Reading a nanobody's interface with prefoldin subunit beta

The starting design is a nanobody that lies along the helices and N-terminal strand of its target, prefoldin subunit beta from a Euryarchaeota archaeon. All structures and outcomes here are computed predictions, and none has been tested in the laboratory.

Target sequence: MQNISPKVQNLIAQYQEIAQRLQTFSSQRMSLEMQVKELEQTVNQLEKSGTDDKIYRSAGSILIQTKDKDGLMSELKEHKETLEVRAKSFERQEKQLKERYDSLQKQISKELGSPVDEEEESEAG

Starting nanobody: EVQLQESGGGLVQAGGSLRLSCAASGSISSFDIIGWYRQAPGKQREVVAVILSSGTPFYVDSVKGRFTISRDNAKNTVYLQMNSLKPEDTAVYYCNVVRTRGGGYDEWGKGTLVTVSS

Predicted complex (target, then binder):
């Protein structure tokens, strides 16, 4: 009764693949969200600068002074928005994988003849 | 992060027994599937036994009746008791934990070599 058939072996392999992909997408999304937070902090500091403050931007291995605060602000905000869109794309992919995982978990439970509690929520931090 | 370390492998004569342990650096109670896998030289890694979050164990036909998977959530350790060992059981044995909660997790141990001599 407690055998792993070839069909169940395949389902377990699919489950592992989904978990790996979720791990990758979550890591990439978190990295983008950290960059967004850093850009938010940079924009906030730039907004607080006065007309007498000297503003420098990085150009490779050197710093170059800029006198176009408004242009730099716009550039940073556009960059932040781009990263936010990318992060949201990963979030949607994570949600799709979770739905596929829920379906697969039910299929594994059916094949093994055991009821499986549905754990739809995470209590991690 | 959860890190896995297997132990208990070694050289044993056919008909003998070994007990493998997989110590986790963190809680194992949240994983959906915990299992033992093996890879013989020149072959793909294959599942040997799994234990679901319900506690129900499952085995491939080749080890049923000889191997027993169990876990101790309090010690964050998974075991594989291997009895009546055969030369075809010779392989590197890996433990694996997988869950999708908390952003997805699929972690493998580094493996422990089991050699069964005839």
């Amino acid at each position: 009764m407690q055998n792993i058939s070839p069909k169940v072996q395949n389902l377990i392999a699919q489950y592992q693949e989904i978990a790996q992909r979720l791990q990758t997408f979550s890591s990439q999304r978190m990295s983008l969200e950290m960059q967004v937070k850093e850009l938010e902090q940079t924009v906030n500091q730039l907004e607080k600068s006065g007309t007498d403050d000297k503003i420098y931007r990085s150009a490779g291995s050197i710093l170059i002074q800029t006198k176009d605060k408004d242009g730099l602000m716009s550039e940073l905000k556009e960059h932040k928005e781009t990263l936010e869109v990318r992060a949201k794309s990963f979030e949607r992919q994570e949600k799709q994988l979770k739905e596929r995982y829920d379906s697969l978990q039910k299929q594994i439970s059916k094949e093994l003849g055991s009821p499986v509690d549905e754990e739809e929520e995470s209590e991690a931090g | 992060e959860v890190q896995l370390q297997e132990s208990g492998g070694g050289l044993v004569q056919a008909g003998g027994s070994l007990r493998l342990s997989c110590a986790a650096s963190g809680s194992i109670s949240s994983f959906d599937i915990i299992g033992w896998y093996r890879q013989a030289p020149g072959k793909q890694r294959e599942v040997v036994a799994v234990i679901l979050s319900s506690g129900t164990p499952f085995y491939v036909d080749s080890v049923k009746g000889r191997f027993t998977i169990s876990r101790d959530n309090a010690k964050n350790t998974v075991y594989l008791q291997m009895n009546s060992l055969k030369p075809e059981d010779t392989a590197v044995y890996y433990c694996n934990v997988v869950r999708t909660r908390g952003g997805g997790y699929d972690e493998w141990g580094k493996g422990t070599l089991v050699t069964v001599s005839s």

Residues are numbered sequentially along each chain, without an antibody numbering scheme. The binder's Y59 pairs backbone to backbone with the target's Q2 and I4, while binder V47, V50, F58 and V60 gather around I4. CDR1 meets target Y15, and CDR3 follows that helix to Q23. Every edit is made to the binder's best design so far, called the parent.

What does I33→F do in CDR1?

Result: The edit is predicted to be harmful, and the parent stays. Isoleucine rests against the target's Y15, whereas the phenylalanine variant has no reliable docked position. Aromatic rings can stack well, but this one may be too bulky for the space beside the tyrosine.

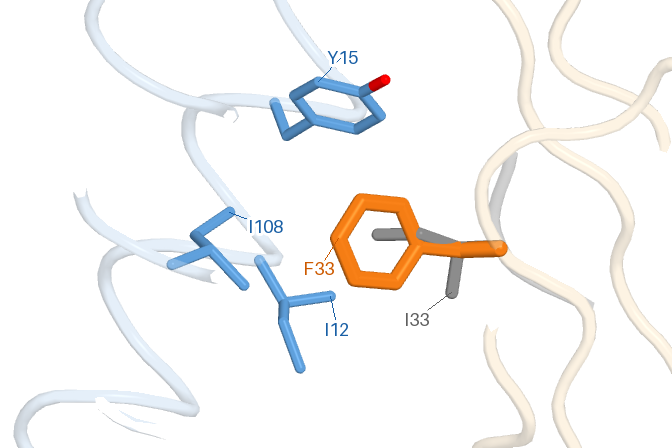
I33→F is shown near target I12, Y15 and I108, with the old side chain gray, the new one orange and target residues blue. Dashes in these pictures mark polar contacts in a single prediction; only those that persist from model to model count as bonds in the text.

How does T56→S fare in CDR2?

Result: This step is predicted to be helpful and gives the new parent. Threonine only grazes target S114, and serine, a methyl group smaller, makes no lasting contact. Elsewhere, binder K64 gains a hydrogen bond to the backbone of target M1, and binder T100 settles against target Y15. The benefit may come from a small shift in seating, since the edited residue's contacts do not explain it.

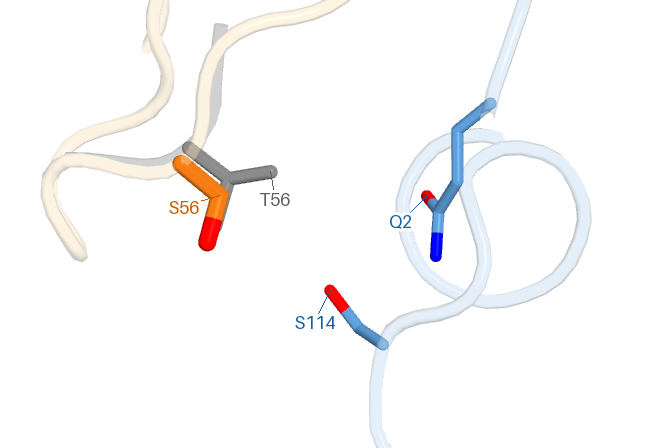
T56→S is shown with target Q2 and S114.

What follows from V98→S in CDR3?

Result: The change is predicted to be harmless, with no real gain, so it is not kept. Valine touches target Y15 and Q16, while serine reaches only Y15. Meanwhile, the backbone of binder T100 hydrogen-bonds to Y15, and binder D106 meets target A19. These additions may offset the lost nonpolar surface.

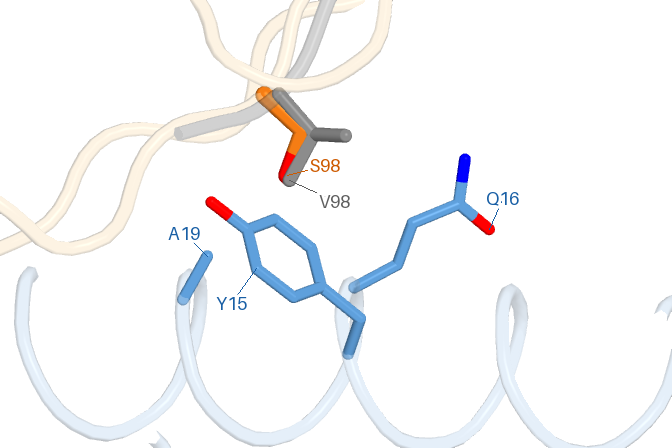
V98→S is shown with target Y15, Q16 and A19.

What about T100→L, in the same loop?

Result: The prediction is that it is very harmful, and it is dropped. Threonine sits among target Y15, A19, L22 and Y101, but the leucine variant cannot be placed with confidence. That largely nonpolar patch might seem to suit leucine, so the difficulty may be the shape of its broad, forked end.

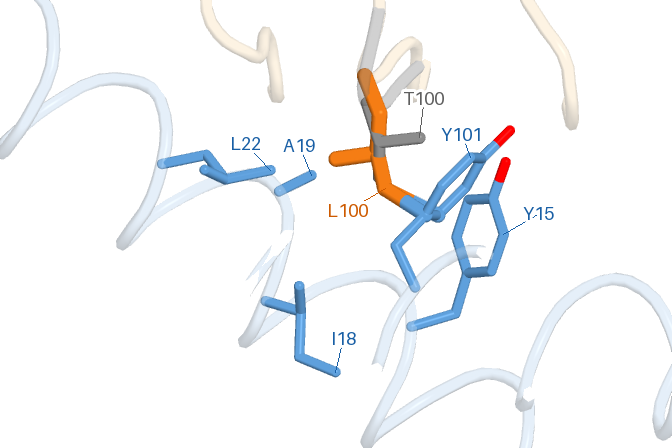
T100→L is shown with target Y15, I18, A19, L22 and Y101.

What happens when D106→K reverses a charge in CDR3?

Result: It is predicted to be severely harmful, leaving the parent in place. Aspartate lies against target Q20 and hydrogen-bonds to it. With lysine, no dependable arrangement of the complex emerges. Glutamine is uncharged, so no salt bridge to Q20 is at stake, and the long, positive side chain may simply fit poorly against the helix.

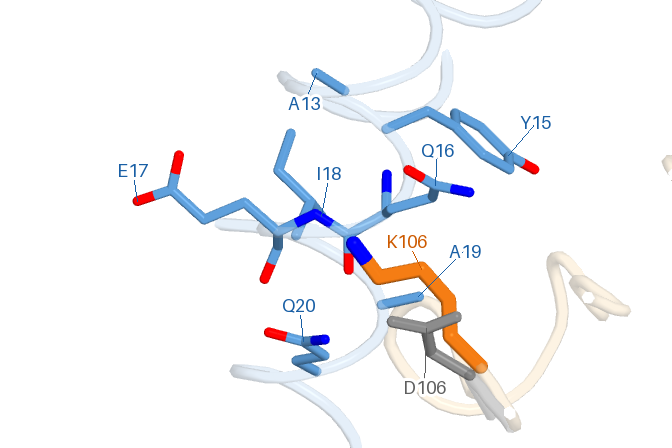
The D106→K variant is laid onto the earlier design's pose, with target A13 and Y15 through Q20 drawn.

How does the design respond to N96→H at the base of CDR3?

Result: This edit is predicted to be strongly harmful and is set aside. Asparagine hydrogen-bonds to target Q16, while the histidine variant's position is uncertain. Histidine can form hydrogen bonds too, but its larger ring probably cannot reproduce the geometry of the small amide.

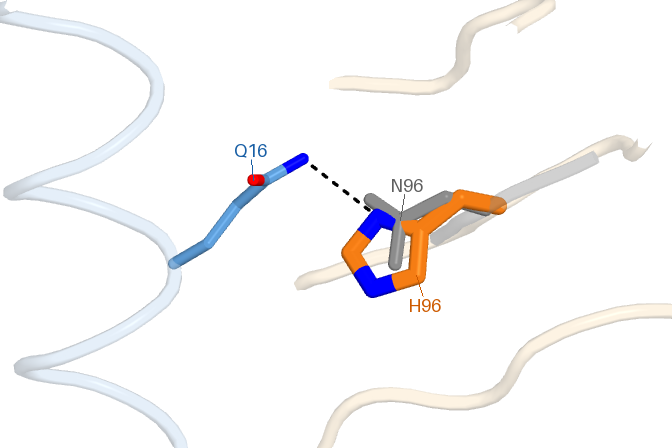
N96→H is shown with target Q16.

Where does D106→H lead?

Result: It is predicted to be harmful, though less so than lysine, and the parent stands. Histidine still leans on target Q20, and its backbone bonds to target Q23, but aspartate's hydrogen bond to Q20 is gone. That loss or the ring's extra bulk could contribute.

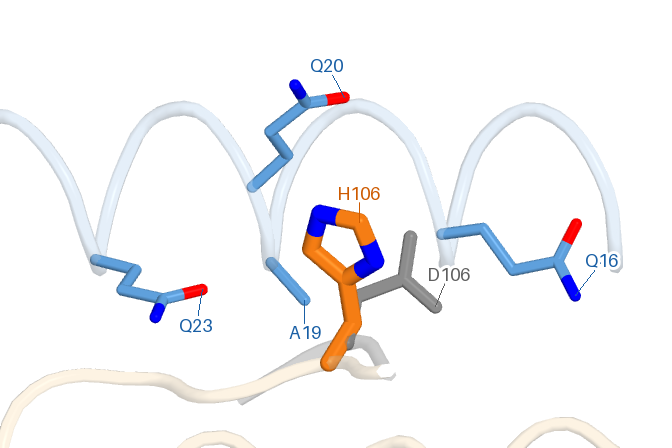
D106→H is shown with target Q16, A19, Q20 and Q23.

What is the effect of T100→M?

Result: Methionine is predicted to be helpful, and this design becomes the parent. It keeps threonine's contacts with target Y15, A19 and Y101 and trades L22 for I18. Its flexible, unbranched chain plausibly threads into a space that takes little threonine but not leucine. Binder D106 loses its hydrogen bond to target Q20, so that bond is evidently dispensable here.

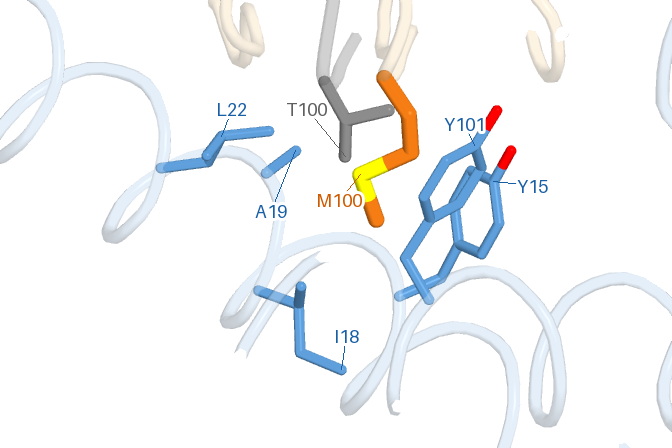
T100→M is shown with target Y15, I18, A19, L22 and Y101.

What does G104→P do to CDR3?

Result: The step is predicted to be very harmful and is not adopted. Glycine just brushes target A19, L22 and Q23, whereas proline presses on L22. Binder Y37 and D106 gain packing on target Q16 and A19 respectively, but binder G103 loses its backbone bond to Q23. Proline restricts the backbone and may bend this version of the loop out of register.

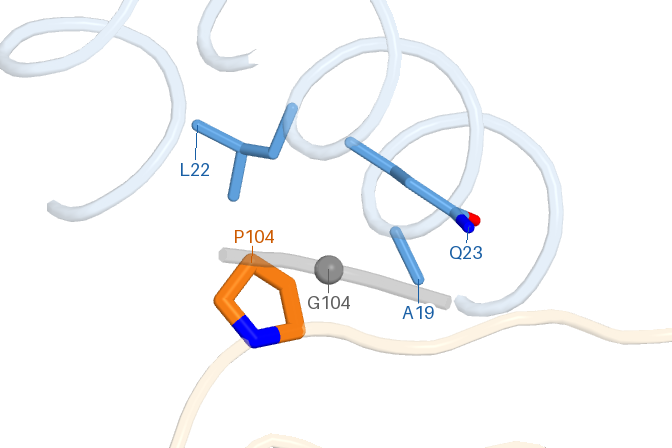
G104→P is shown with target A19, L22 and Q23.

And what of G103→Y, next door?

Result: This is predicted to be highly harmful, so the parent is unchanged. Glycine pairs its backbone with that of target Q23, while the tyrosine variant finds no convincing placement. With its present neighbours, the loop may be unable to make room for a large ring.

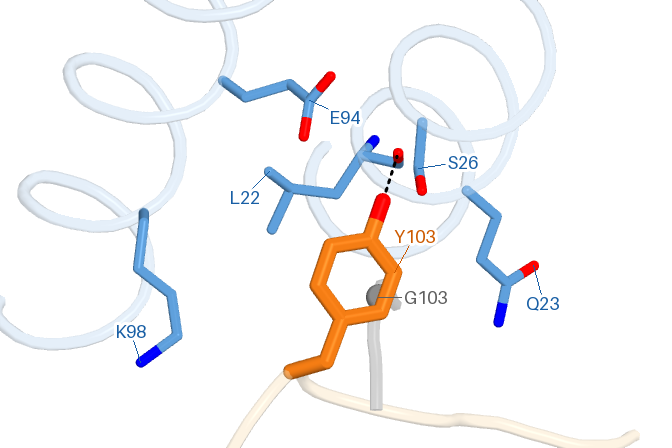
G103→Y is shown with target L22, Q23, S26, E94 and K98.

How does D106→T turn out?

Result: It is predicted to be very harmful and is discarded. Threonine keeps aspartate's packing on target Q20, adds A19 and bonds through its backbone to Q23. Binder M100 moves from target I18 toward Q105, however, and binder D32 loses both its bond and its packing with target Y15. Local gains seem to come at the expense of the surrounding fit.

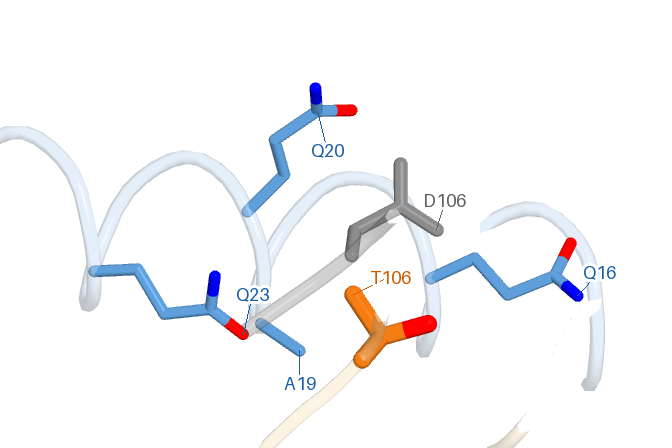
D106→T is shown with target Q16, A19, Q20 and Q23.

What comes of G104→L?

Result: Leucine is predicted to be strongly harmful and is not retained. Glycine skims target A19, L22 and Q23, but with leucine the binder's placement becomes unreliable. As with proline, this loop seems to accommodate a side chain here poorly while its other residues stay the same.

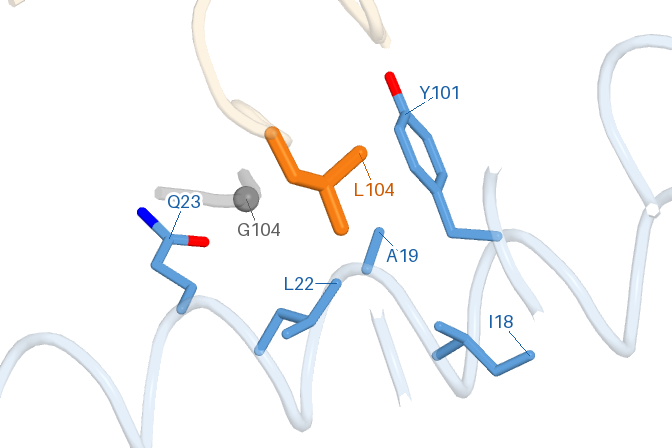
G104→L is shown with target I18, A19, L22, Q23 and Y101.

What does S54→Y bring to CDR2?

Result: The edit is predicted to be severely harmful, and the parent holds. Serine hydrogen-bonds to target S114, whereas tyrosine has no consistent partner. Its hydroxyl sits much farther from the backbone and probably overshoots. Binder D106 regains its bond to target Q20, which does not compensate.

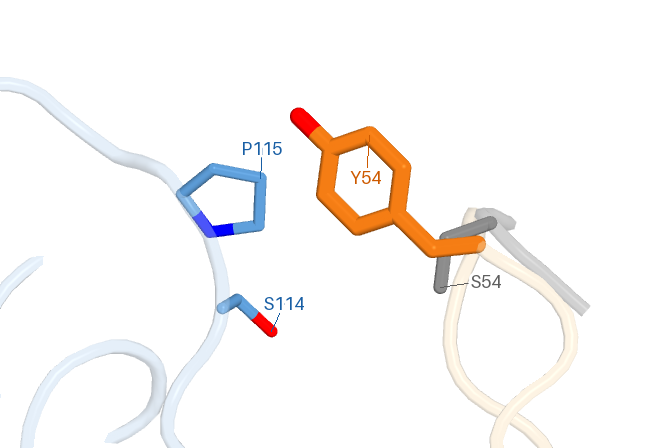
S54→Y is shown with target S114 and P115.

What happens when V98→L, G103→Y, G104→P and D106→T are made together?

Result: The combination is predicted to be helpful and becomes the parent, although three of its edits were each very harmful alone. Leucine keeps valine's contacts with target Y15 and Q16. Tyrosine replaces glycine's backbone bond to target Q23 with packing on L22 and S26 and hydrogen bonds to E94 and the L22 backbone. Proline nestles among target Y15, A19, L22 and Y101, which glycine hardly engaged. Threonine extends aspartate's contact with target Q20 to Q16 and A19, and its backbone bonds to Q23.

The neighbours adjust too. Binder M100 gains a backbone bond to target Y15 and packing on Q105, while binder D32 and I33 leave Y15 and I33 meets target I12. CDR3 appears to adopt a new fit in which the edits support one another. No single edit can be credited, and V98→L is never tested alone.

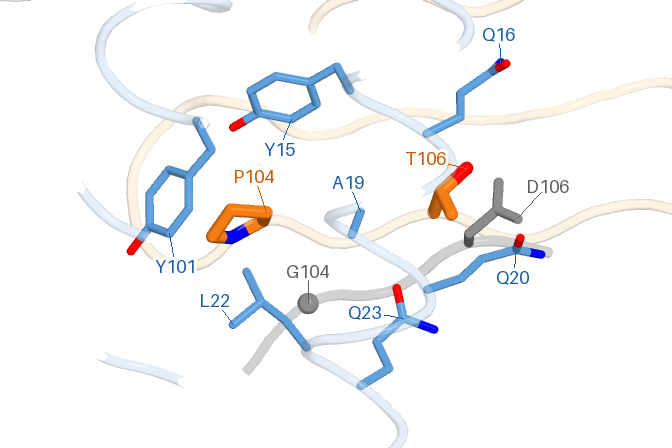
D106→T and G104→P are shown with target Y15, Q16, A19, Q20, L22, Q23 and Y101.

What difference does Y105→A make in CDR3?

Result: It is predicted to be harmless but no improvement, and is not carried forward. Tyrosine rests on target Q23, while alanine only skirts A19 and Q23. Binder V60 also loses contact with target I4. The ring apparently contributes little that the interface needs.

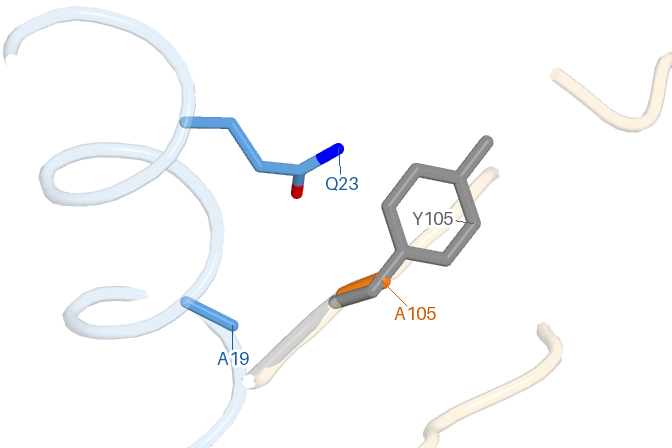
Y105→A is shown with target A19 and Q23.

The best design overall carries T56→S, V98→L, T100→M, G103→Y, G104→P and D106→T. It is predicted to be far better than the start, with a confidently modelled interface.

Final nanobody: EVQLQESGGGLVQAGGSLRLSCAASGSISSFDIIGWYRQAPGKQREVVAVILSSGSPFYVDSVKGRFTISRDNAKNTVYLQMNSLKPEDTAVYYCNVLRMRGYPYTEWGKGTLVTVSS

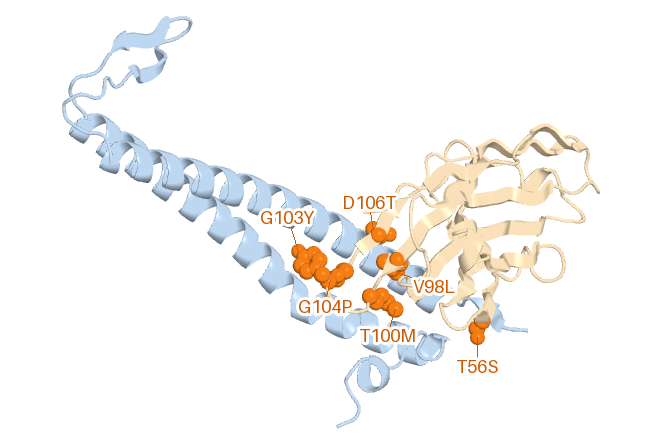
The final complex is shown with the target pale blue, the binder pale orange and the side chains that differ from the start as orange spheres.

The predictions favor a binder that holds both the target's N-terminal strand and its helical face. At the strand, binder Y59 supplies backbone pairing, and nonpolar V47, V50, F58 and V60 surround target I4. At the helix, binder Y37 and the compact amide of N96 bond to target Q16. The patch around target Y15, A19 and L22 is best covered by flexible methionine at binder position 100, together with L98, Y103, P104 and T106 as a set. Binder position 105 tolerates a small side chain.

The predictions argue against bulky rings at binder positions 33, 54 and 96, leucine at 100 or 104, and lysine or histidine at 106. They also disfavor introducing Y103, P104 or T106 singly, since each side chain's value seems to depend on the loop around it.